User: The target is a putative transcription regulator containing an HTH domain, from Desulfovibrio ferrophilus, possibly just one domain of it: MEKIIVNLCESLHLQKPNRQARLKAWMVTYGLESRELARAAGVSPQMMSMIISGRRAPRERIERLVQAGVPRELLPDPREGKRSSSSSIA

The starting design is a 70-residue minibinder: PPYEVLRGLSREEVRMILLQMITIILYQLDDGGEDAERAFEMLREIARKNGIDDEEFDRLVEKVRRRKRQ

Structure prediction before any mutation:
């Protein structure tokens, strides 16, 4: 699915989608809105908006989203750093 | 050819890919701009080649616009 999207973006002369665009596209696939993600993470709609944009990356809330089925690579990295802060995944 | 990327997919899978592409176009380009219009026309042709007519494509676009407007 993601490989097909990248190929189509190239065919349409579009730039590769950034993380936020990919997350939004993933949500469309499953008919999910921001409020449903907020409910799954136990956060306010305002906090969910900040998580989606990457302005906030609260570790516990992001882990709840991953456990609910959101792909980890589509969520902001709670370990902000130069050393590829998600290296614990390998 | 671009439309062959979707070969072998079910109609529902094609619809889901189209919804994702429409979302990407609307998030990355100005709605109504030349680049967005061109991207939509190219995507519409791909949809036609894979069994999605213009009326259905328009419904998919409106669905994404309504979600974005919220």

Where does it sit?

Model: Binder helix 2 lies across a largely helical target surface running from I4, I5, L8 and C9 to K24, A25, V28 and T29. Helix 1 meets target I4 and S11, helix 3 meets L12, and helix 4 reaches V28. All structures and substitution effects here are computed, not measured.

User: Taking that design as the incumbent, the best so far, what does Y27W do in helix 2?

Model: It is predicted to leave the complex about as stable. Either ring rests against target K24, so the larger one finds no new partner.

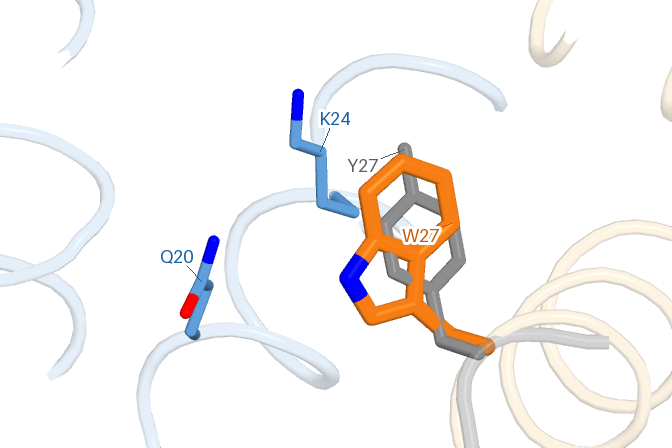
Y27W near target Q20 and K24, with the old side chain gray, the new one orange and target residues blue. Here and below, any dashes link polar atoms that lie close in one sampled model; the text goes by what most predictions agree on, which may be fewer bonds.

User: What about M16K, in the same helix?

Model: The prediction is essentially unchanged. Lysine lies against target T29 as methionine does, perhaps because its hydrocarbon stem offers a similar surface.

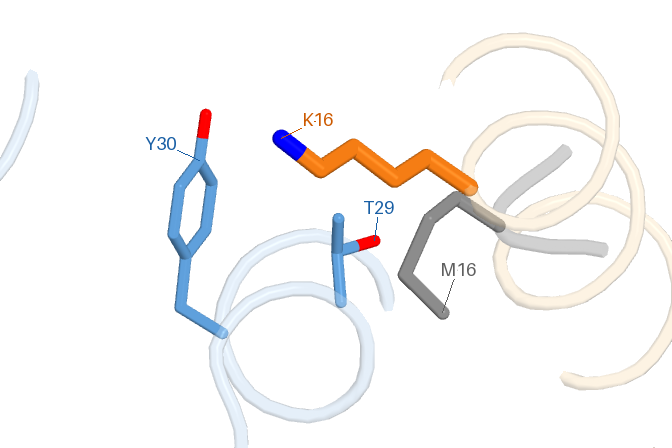
M16K with target T29 and Y30.

User: And R67I, in helix 4?

Model: This is predicted neither to stabilize nor to destabilize the complex. Isoleucine keeps arginine's contact with target V28 but cannot make its hydrogen bond to the backbone of target L32, so that bond appears dispensable.

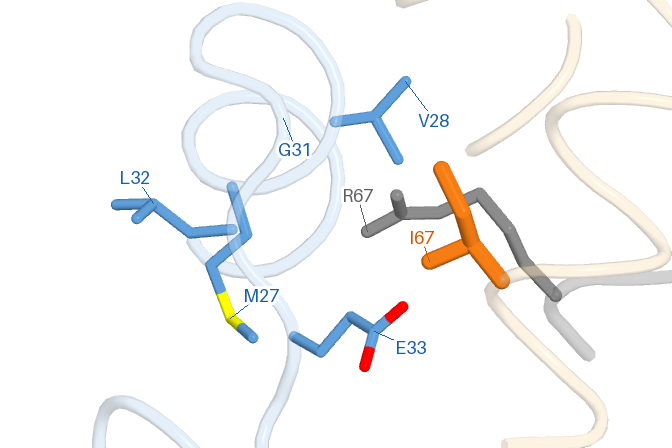
R67I beside target V28, G31 and L32.

User: How does R67A fare?

Model: Predicted stability holds level. Alanine only grazes target V28. Elsewhere, binder M16 picks up target Y30, and binder Q20 loses its hydrogen bond to target T29.

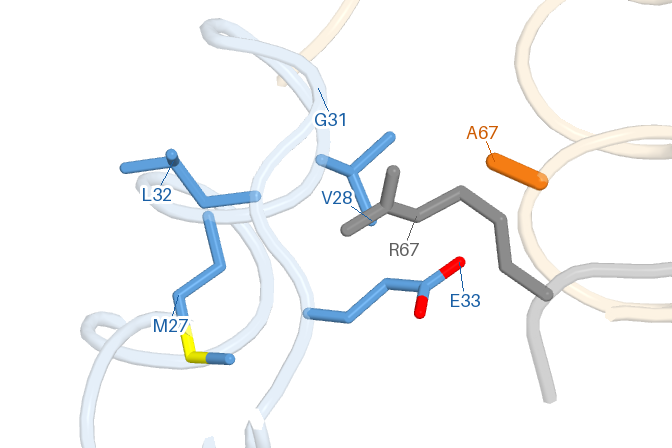
R67A beside target V28, G31 and L32.

User: What does L43A do in helix 3?

Model: It is predicted to destabilize the complex, so it is dropped. Leucine sits against target L12, whereas the alanine design has no reliable placement on the target. Shortening the side chain may remove a hydrophobic contact or loosen the binder's own helical packing.

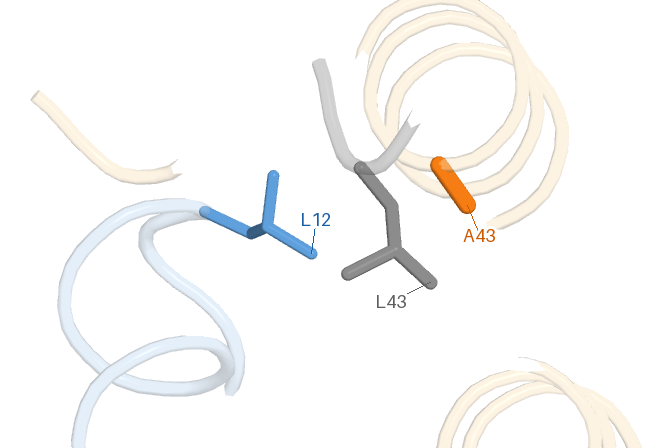
L43A with target L12.

User: And I24W, in helix 2?

Model: The substitution is predicted to destabilize the complex and is discarded. Isoleucine nestles against target C9 and P17; with tryptophan, the binder's position becomes uncertain. The double ring is probably too bulky for that space.

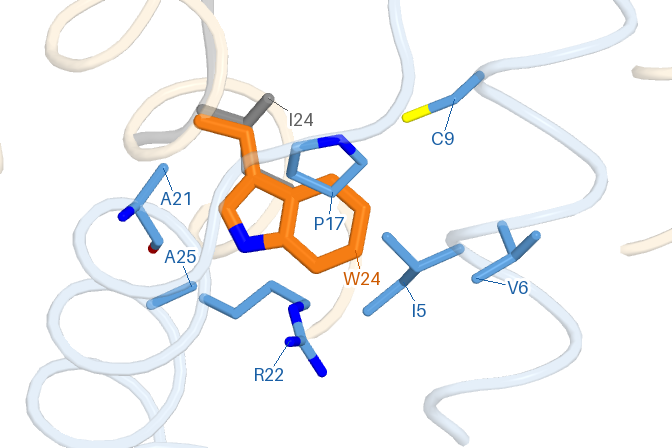
I24W among target C9, P17, A21 and A25.

User: What happens with R67L?

Model: No appreciable change in stability is predicted. Leucine touches target V28 without arginine's hydrogen bond, and binder Q70 reaches target E33. Position 67 seems indifferent to charge and fairly tolerant of size.

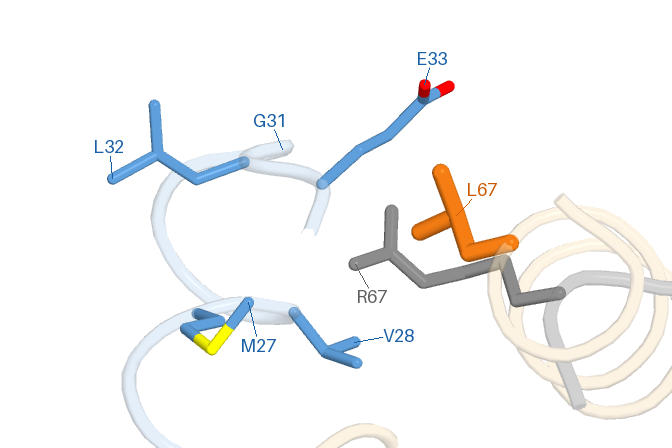
R67L near target V28, L32 and E33.

User: How about P2A, in helix 1?

Model: The modelled complex is about as stable as before. Proline leans on target S11, while alanine just brushes L8 and S11, suggesting that this contact contributes little.

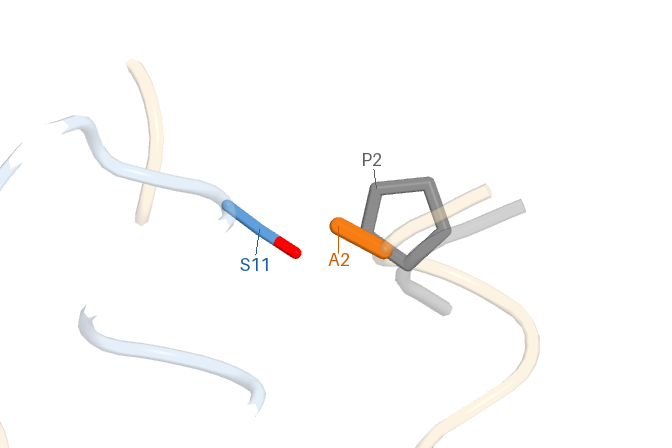
P2A with target S11.

User: What does Y27F do?

Model: Its predicted effect is neutral. Phenylalanine keeps the contact with target K24 and adds target Q20 and A21. All three aromatic residues perform alike here, so the tyrosine hydroxyl seems unnecessary.

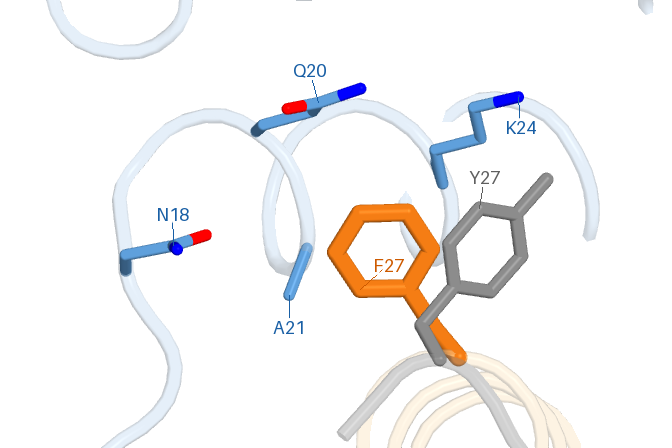
Y27F with target Q20, A21 and K24.

User: And V5F in helix 1, together with R67A?

Model: The pair leaves predicted stability where it is. Binder position 5 trades target I4 for N7 and L8, while A67 has no lasting contact with the target. Since R67A alone is neutral, the phenylalanine appears to add little.

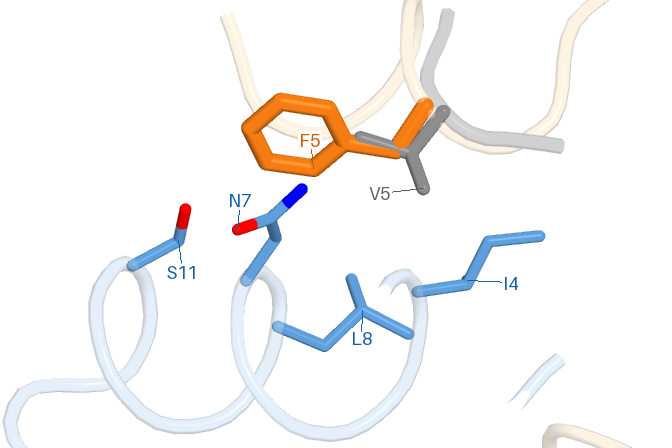
V5F with target I4, N7, L8 and S11.

User: What about I17V, in helix 2?

Model: It is predicted to match the incumbent. Valine retains target M1 and I4 and also touches I5, so a slightly smaller branched side chain seems adequate for this hydrophobic patch.

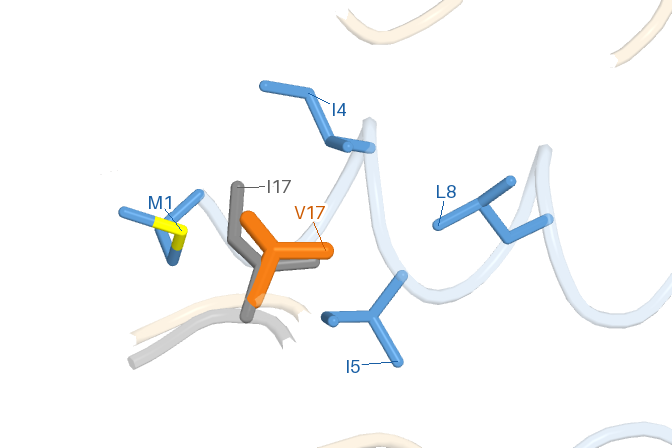
I17V with target M1, I4, I5 and L8.

User: And R11N, in that helix too?

Model: The prediction hardly moves. Neither residue makes sustained contact with the target, which probably explains why removing the charge matters so little.

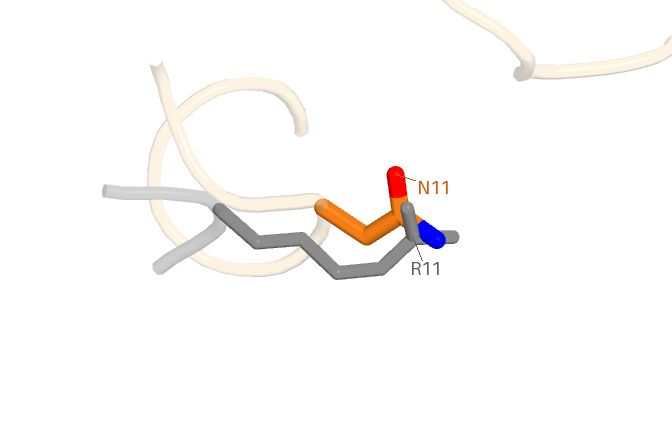
R11N, with no target residue close enough to draw.

User: What does K68L do in helix 4?

Model: It is predicted to stabilize the complex, and this design becomes the incumbent. Lysine has no persistent partner, but leucine settles against target K24. A nonpolar side chain can cover that lysine's stem without bringing another positive charge near it, which may explain the gain.

Binder V64 also gains target V28, binder L19 gains T29, and binder M16 gains Y30, while binder Q20 loses its hydrogen bond to T29. The last two shifts also accompany the neutral R67A, so they are unlikely to be the cause.

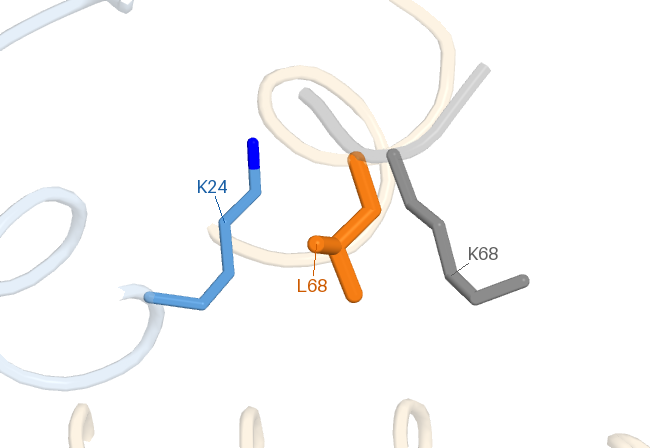
K68L with target K24.

User: With L68 in place, what about L9F, in the loop after helix 1?

Model: Predicted stability stays about the same. Leucine only skims target I4 and phenylalanine meets it more fully, but the added contact brings no evident benefit.

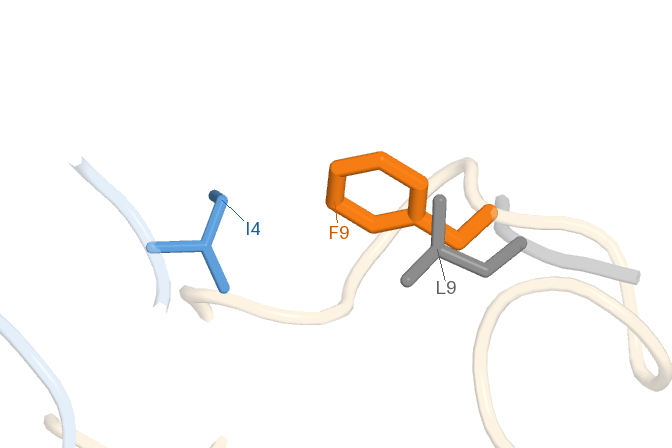
L9F with target I4.

User: How do Q20F and Q28M fare together in helix 2?

Model: They are predicted to stabilize the complex greatly, and both enter the incumbent. Binder Q20 touches target I5 and A25. Phenylalanine keeps those, adds R22 and W26, and has a backbone hydrogen bond with T29. An aromatic ring plausibly suits this mostly nonpolar pocket better than a polar amide does.

At binder position 28, methionine gives up glutamine's hydrogen bond to the backbone of target Q15, and lies against Q15, P17 and A21. Binder I24 shifts from target C9 to A21 and A25, and binder I17 loses target M1. This design alone cannot divide the credit between the substitutions.

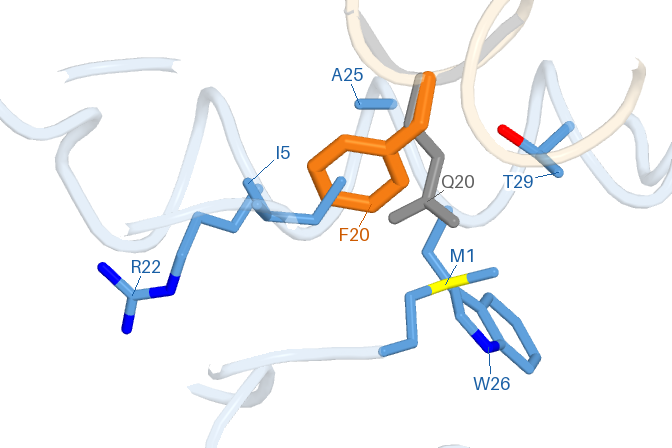
Q20F among target I5, R22, A25, W26 and T29.

User: What does N50G do in helix 3?

Model: The complex is predicted to be no more or less stable. Neither residue engages the target steadily, and a new contact between binder I46 and target L8 makes no clear difference.

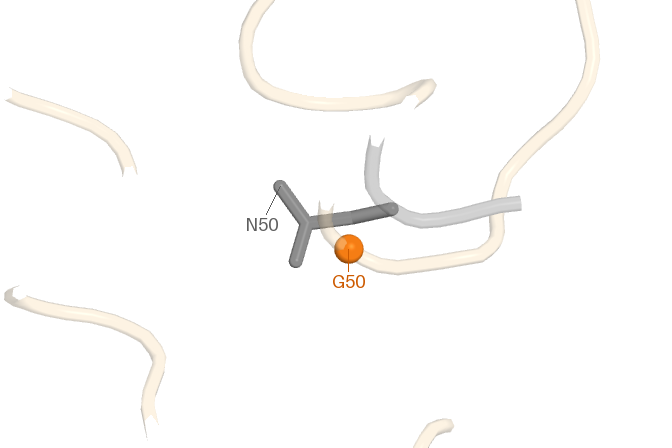
N50G, with no target residue near enough to show.

User: And M28Q?

Model: This reversal is neutral in the prediction, so the incumbent keeps methionine. Glutamine recovers the hydrogen bond to the backbone of target Q15 and still touches P17, but loses A21. Because the design fares about as well without M28, Q20F most likely accounts for the pair's large gain.

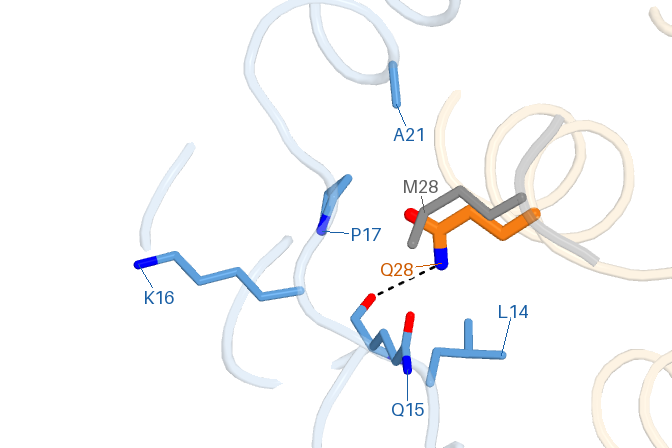
M28Q with target Q15, P17 and A21.

User: Which design is best overall?

Model: The one carrying Q20F, Q28M and K68L, predicted with a confident interface to form a far more stable complex than the start: PPYEVLRGLSREEVRMILLFMITIILYMLDDGGEDAERAFEMLREIARKNGIDDEEFDRLVEKVRRRLRQ

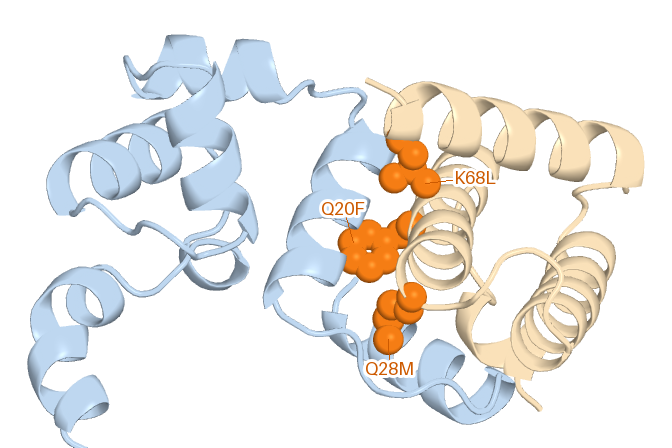
The final complex, with the target pale blue, the binder pale orange and the changed side chains as orange spheres.

User: What does this target want from a binder?

Model: The predictions favor well-fitted nonpolar side chains at a few positions. Chief among them is phenylalanine at binder position 20, against target I5, R22, A25 and W26, followed by leucine at 68, against target K24 and V28. They also favor keeping isoleucine at 24, beside target P17, and leucine at 43, on target L12. Tryptophan at 24 and alanine at 43 are the substitutions to avoid.

Binder position 27 accepts any of the aromatics tried, 28 takes methionine or glutamine, and 67 needs neither its charge nor its side-chain hydrogen bond. The substitutions tried at binder positions 2, 5, 9, 11, 16, 17 and 50 change little, so an extra contact does not by itself mean a more stable predicted complex.